Side-chain swaps in a nanobody against a DUF3168 protein

The target was a DUF3168 domain-containing protein from Micrococcaceae.

Target sequence: MDNTDPVWPIQAAIYQALTGDAELMAEVTGVYDHVPKNTEFPYISIGEATVSPRGAHDRFGSRSTITIHGWSTYHGKREISALANHLVRILDHQPLEIEGLHTVYVHHAQTVTQTEQDNDIRHVACRFSIETEHVA

Starting nanobody, numbered sequentially along the chain: QVQLVESGGGLVQAGGSLRLSCAASGSTSSIHFMGWYRQAPGKERELVAAIIVGNGNTYYADSVKGRFTISRDNAKNTVYLQMNSLKPEDTAVYYCAAILLNTVYRYWGQGTQVTVSS

Here is the predicted structure of the unmutated complex.
Amino acid sequence: MDNTDPVWPIQAAIYQALTGDAELMAEVTGVYDHVPKNTEFPYISIGEATVSPRGAHDRFGSRSTITIHGWSTYHGKREISALANHLVRILDHQPLEIEGLHTVYVHHAQTVTQTEQDNDIRHVACRFSIETEHVA
Amino acid sequence: QVQLVESGGGLVQAGGSLRLSCAASGSTSSIHFMGWYRQAPGKERELVAAIIVGNGNTYYADSVKGRFTISRDNAKNTVYLQMNSLKPEDTAVYYCAAILLNTVYRYWGQGTQVTVSS
Repeated sequence: MDNTDPVWPIQAAIYQALTGDAELMAEVTGVYDHVPKNTEFPYISIGEATVSPRGAHDRFGSRSTITIHGWSTYHGKREISALANHLVRILDHQPLEIEGLHTVYVHHAQTVTQTEQDNDIRHVACRFSIETEHVA
Repeated sequence: QVQLVESGGGLVQAGGSLRLSCAASGSTSSIHFMGWYRQAPGKERELVAAIIVGNGNTYYADSVKGRFTISRDNAKNTVYLQMNSLKPEDTAVYYCAAILLNTVYRYWGQGTQVTVSS
């Protein structure tokens, strides 16, 4: 049993938080960890989480980083910026209910917006840092 | 595969009320989101109100807060929009939309006209 690997519960909690928000869901076709073929824009994809042990007040603390992506074909940055704003609104400094963990901190660390050369696709990547603890 | 049918639109005087219905049929057990949008002539379609099926969370556009209420009858797979204190600027075609958790499509109804006379 791997008590120090919170990757799956964190991704599940983020999925539930995003799909439970009526304003985000009104904007996107869906939220995915694996994007189906022919998915209509705009949509959100959840990237992989990375987890590191942390020296916290107890020895079972962890810090996780996860990147959440927005994808758009709107010709300009209005739609992709709105998606980023929704992600930050839903997650930054907000409660996150994670099975088996006490959430200490959820923090928006970075947003990067990219415009692909010769393309109609706009991409935003929002990185979040999440500190959690197991209670021994 | 979901089909959405709106009803309840019509002509009403300012200050009046209407109740819109959106009946869903087909593979309705996986519906996760239902929402009402509207489009006035010459304007972009805008979100009016929405509800998440699983948790009941709702959203309302600022222009309708306090006047409109979205609700859902789980047994009938029907979402309603109760529109009170209607104003001429609420005149639009109102569309119902749904998203299923395991699909890549947003499903739309045909729309129902709401006209508010002064």

Nothing was measured in a lab, and every structure and outcome here is a computed prediction.

1. The first swap was Ala50→Ile in the binder's CDR2, where alanine only grazed the target's Ala22. With this swap, predicted binding got far worse. The variant had no reliable placement on the target, so its contacts could not be read, but there may have been too little room for a branched side chain. The starting design remained the template, the best design so far and the basis for the next round.

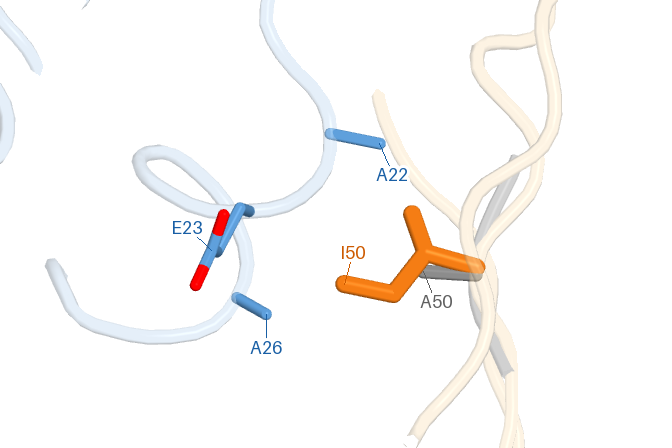
Ala50→Ile laid onto the template's pose, with the old side chain gray, the new one orange, and target residues Ala22, Glu23 and Ala26 blue. These views use one predicted model apiece and draw its polar contacts as dashes; the discussion ignores those that don't recur across predictions.

2. Arg106→Gly removed a CDR3 side chain that hydrogen-bonded to the backbone of the target's Met25, Ala26 and Val28. The variant's affinity was predicted to sink far below the template's, and no dependable complex emerged. A target helix gives way to a loop here, and arginine probably suited the backbone carbonyls that such a helix end leaves exposed.

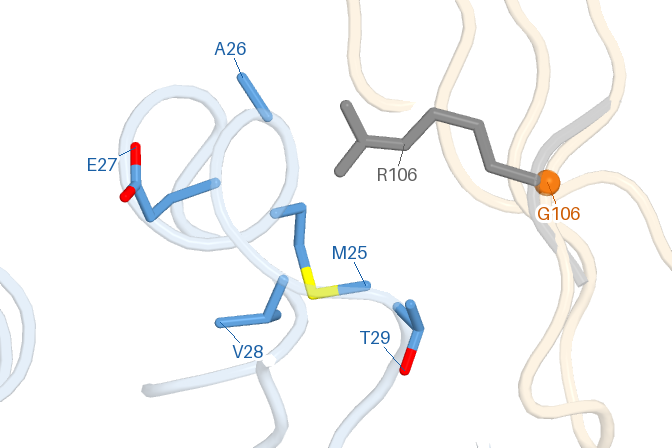
Arg106→Gly laid onto the template's pose, beside target residues Met25 to Thr29.

3. Phe33→Ile changed a CDR1 residue whose ring rested against the target's Met25 and Ala26. Compared with the template, this binder showed a large loss of computed affinity. Its position on the target was uncertain. A smaller, branched side chain presumably could not cover the helix as the flat ring had, and Phe33 stayed.

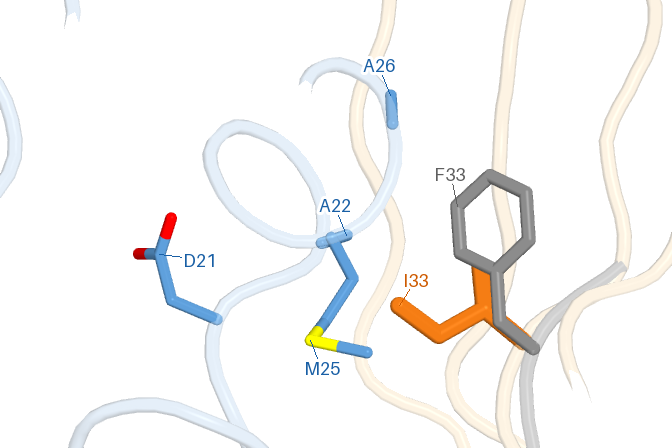
Phe33→Ile laid onto the template's pose, with target residues Asp21, Ala22, Met25 and Ala26.

4. Arg106→Thr replaced the binder arginine that bonded to the target backbone at Met25, Ala26 and Val28. Here, modelled binding got much worse, with no trustworthy pose. Threonine can donate a hydrogen bond, but it was probably too short to reach the same backbone atoms.

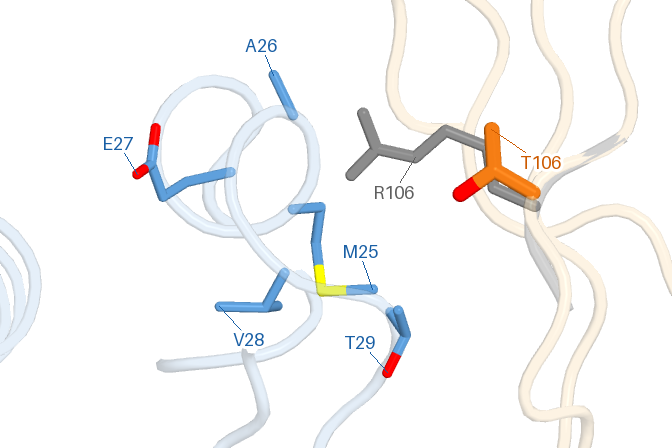
Arg106→Thr laid onto the template's pose, near target residues Met25 to Thr29.

5. Ile52→Phe enlarged a CDR2 side chain nestled against the target's Gly20, Asp21, Ala22 and Met25. The variant's predicted affinity fell below the template's. The nanobody adopted a different pose, with Phe52 against the target's Trp71, which suggested that the ring fitted poorly at the original site. The swap was dropped.

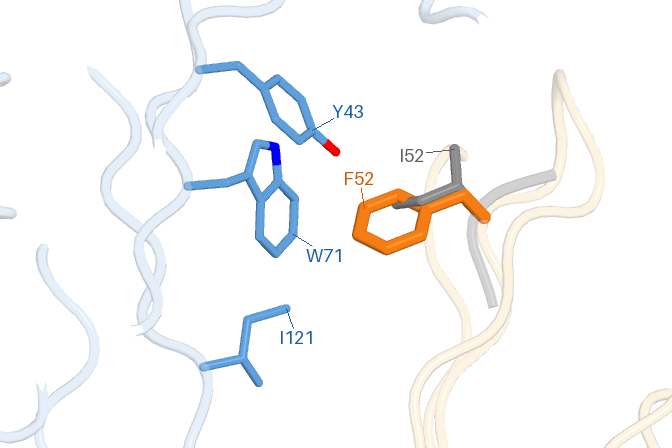
Ile52→Phe with the old binder laid onto the new pose, showing target residues Tyr43, Trp71 and Ile121.

6. Val104→Tyr altered a CDR3 residue that lay against the target's loop residues Tyr32, Pro36 and Thr39. Relative to the template, the binder carrying it showed a steep drop in expected affinity. It could not be placed with confidence, perhaps because a niche suited to compact valine could not hold a phenol ring.

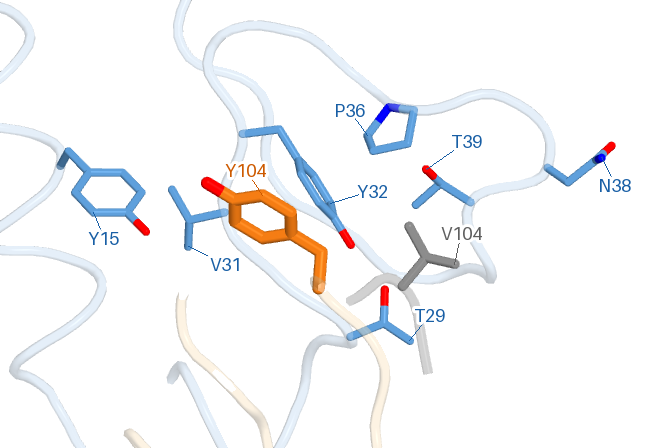
Val104→Tyr among target residues including Tyr32, Pro36, Asn38 and Thr39.

7. Tyr59→Phe took the hydroxyl off a CDR2 ring that leaned on the target's Ala22 and Glu23. With this change, predicted binding got better. Phenylalanine touched the same residues, so the contacts did not explain the gain, though it may have avoided the cost of partly burying a polar group. This variant became the template.

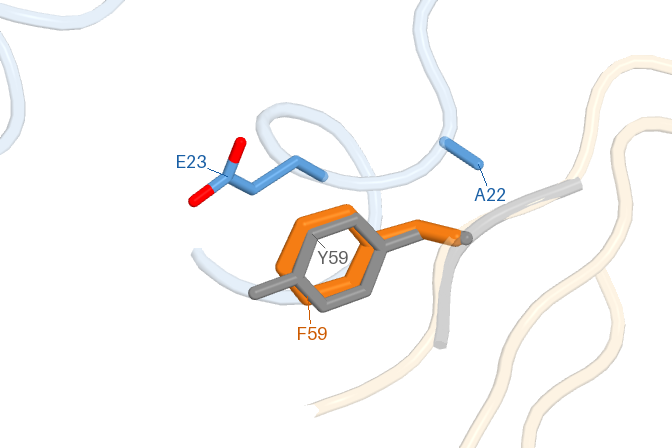
Tyr59→Phe beside target residues Ala22 and Glu23.

8. Tyr105→His exchanged a CDR3 ring that sat against the target's Glu40. The variant's computed affinity rose above the template's. Histidine kept that contact and added a hydrogen bond to Glu40, while the binder's framework Tyr37 gained packing against the target's Ala26. An imidazole NH is a good partner for a carboxylate, which likely helped. His105 was carried forward with Phe59.

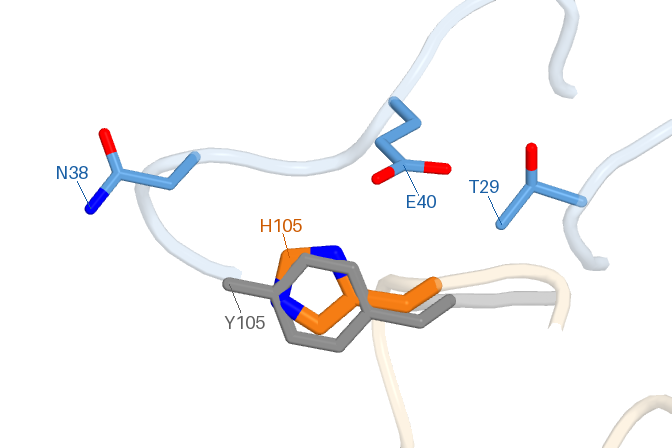
Tyr105→His with target residues Thr29, Asn38 and Glu40.

9. Arg106→Ile put a hydrophobic residue where the binder's arginine hydrogen-bonded to the main chain of the target's Met25, Ala26 and Val28. Against the template, this binder showed a large loss of predicted affinity and had no convincing pose. Isoleucine's side chain has no hydrogen-bond donor, and nonpolar bulk was apparently no substitute.

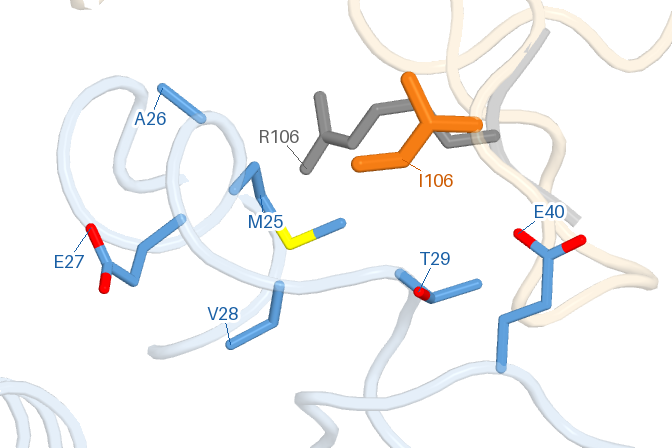
Arg106→Ile laid onto the template's pose, with target residues Met25 to Thr29 and Glu40.

10. Asn55→His changed a CDR2 residue that hydrogen-bonded to the backbone of the target's Gly20. In this case, modelled binding got far worse, and the complex was too uncertain to interpret. Histidine can also donate a hydrogen bond, but its larger ring may not have matched the amide's geometry. The template kept Asn55.

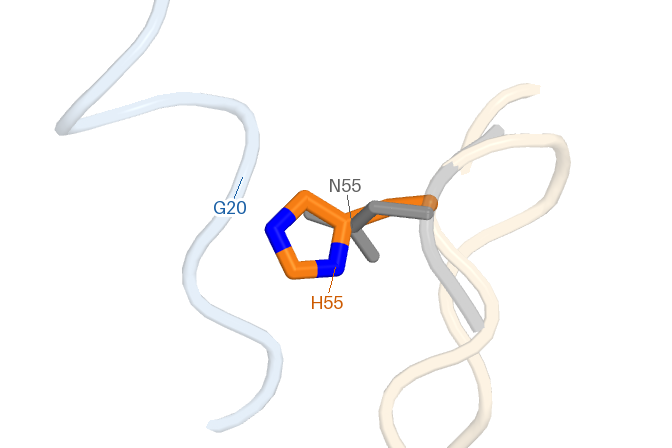
Asn55→His laid onto the template's pose, next to target residue Gly20.

11. Ile52→Tyr placed a phenol where the binder's isoleucine met the target's Gly20, Asp21, Ala22 and Met25. The variant's affinity was predicted to fall far below the template's, and no reliable pose was found. Taken with phenylalanine in round 5, this suggested that the spot did not accommodate an aromatic ring.

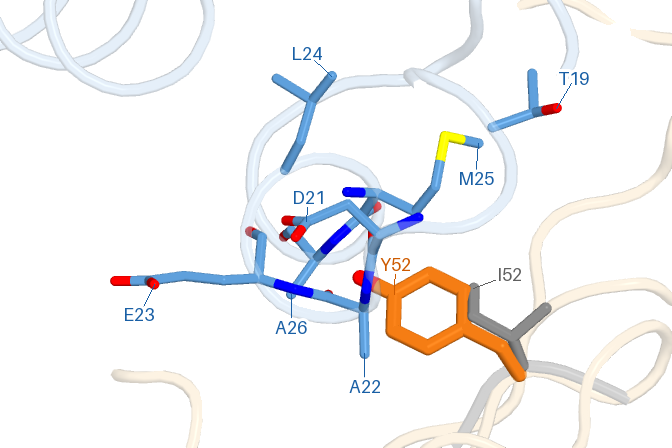
Ile52→Tyr laid onto the template's pose, with target residues including Thr19, Asp21, Ala22 and Met25.

12. Thr58→Lys introduced a long, charged side chain at a CDR2 position that only brushed the target's Ala22. Compared with the template, the binder showed a loss of computed affinity. Lysine made the same marginal contact, but the binder's Ile99 lost its packing against the target's Thr29. The effect may therefore have been indirect, through a small shift in how the nanobody sat. Thr58 was retained.

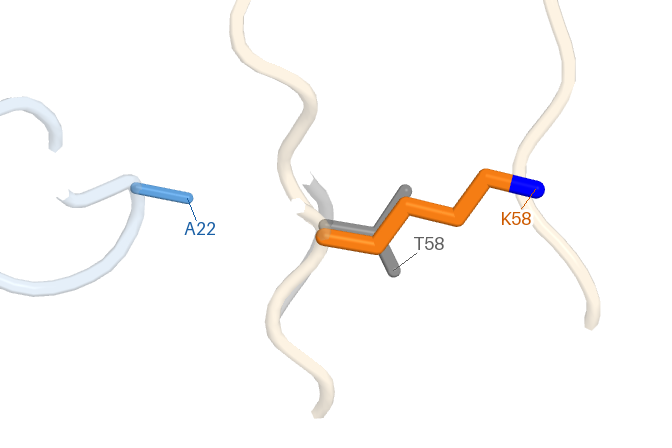
Thr58→Lys near target residue Ala22.

13. Ile52→Met put an unbranched chain in place of the binder isoleucine that touched the target's Gly20, Asp21, Ala22 and Met25. With methionine, predicted binding got much worse, leaving no credible pose. Since a flexible hydrophobic chain fared poorly, as both rings had, the site probably depended on isoleucine's compact, branched shape.

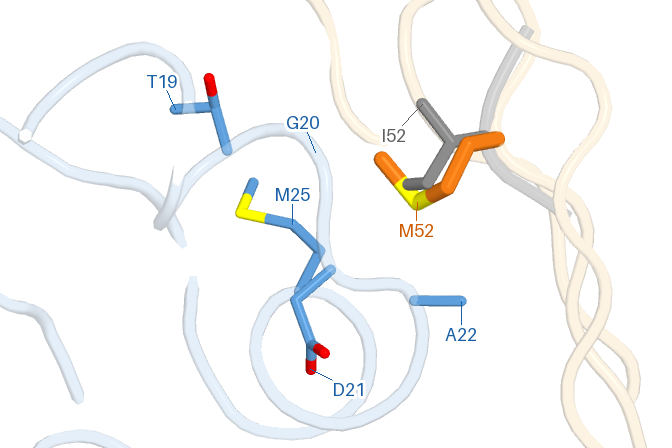
Ile52→Met laid onto the template's pose, with target residues Thr19 to Ala22 and Met25.

14. Arg106→Ala trimmed to a methyl group the binder side chain that reached the target backbone at Met25, Ala26 and Val28. The variant's expected affinity sank far below the template's, and its placement was unresolved. As with glycine, threonine and isoleucine, the likeliest cause was the loss of arginine's long-reaching hydrogen-bond donors.

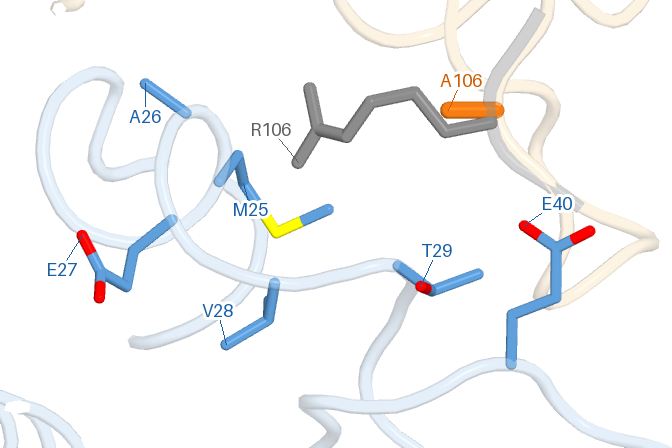
Arg106→Ala laid onto the template's pose, beside target residues Met25 to Thr29 and Glu40.

15. Asn102→Gly removed a CDR3 side chain that had no consistent contact with the target. In comparison to the template, this binder showed a gain in predicted affinity. Glycine had no lasting contact either, but the binder's Arg106 now also pressed against the target's Ala26. Glycine's backbone freedom may have let the loop settle more favorably. The swap was kept.

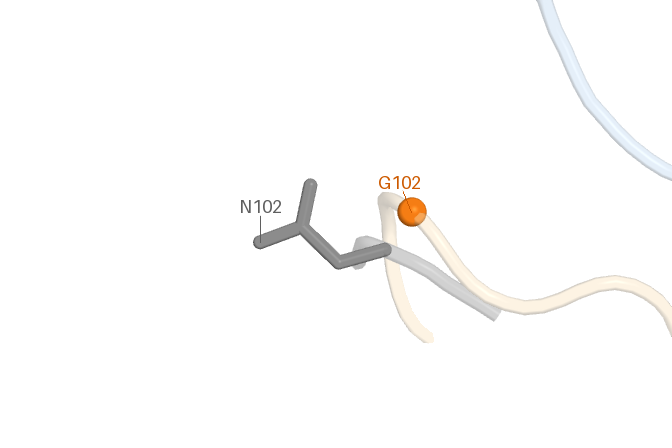
Asn102→Gly, with no target residue close enough to be drawn.

The best design overall combined Tyr59→Phe, Tyr105→His and Asn102→Gly. Its predicted binding was far better than the starting nanobody's, and its interface was modelled with confidence.

Final sequence: QVQLVESGGGLVQAGGSLRLSCAASGSTSSIHFMGWYRQAPGKERELVAAIIVGNGNTFYADSVKGRFTISRDNAKNTVYLQMNSLKPEDTAVYYCAAILLGTVHRYWGQGTQVTVSS

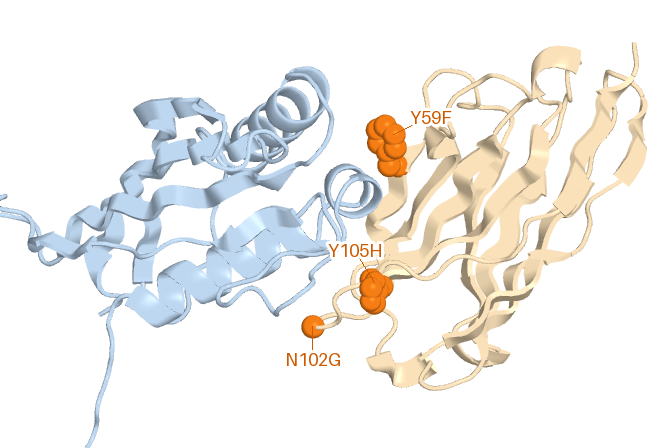
The whole final complex, with the target pale blue, the binder pale orange, and the side chains that differ from the start as orange spheres.

The predictions favored a binder that covered the target's mostly helical stretch from Thr19 to Ala26 with closely fitting nonpolar side chains. That meant an aromatic ring at binder position 33, isoleucine at 52 and phenylalanine over tyrosine at 59, supported by Leu47, Ile99 and Leu101. Around this patch, the binder's His32, Tyr37, Asn55, Asn57 and Arg106 hydrogen-bonded to the target backbone, and its Glu44 formed a salt bridge with the target's Arg78. Of these polar positions only 55 and 106 were varied, and the predictions preferred the small amide at the former and arginine at the latter.

Toward the target's loops, the predictions favored compact valine at binder position 104 and histidine at 105, with flexible glycine nearby at 102. The His105 hydrogen bond from round 8 was not among the final contacts, where the target's Glu40 instead bonded to the backbone of the binder's Val104 and Arg106. The changes to avoid, by these predictions, were replacing Arg106 or Ile52, trading the Phe33 ring for isoleucine, adding bulk at 50, 55 or 104, and placing lysine at 58.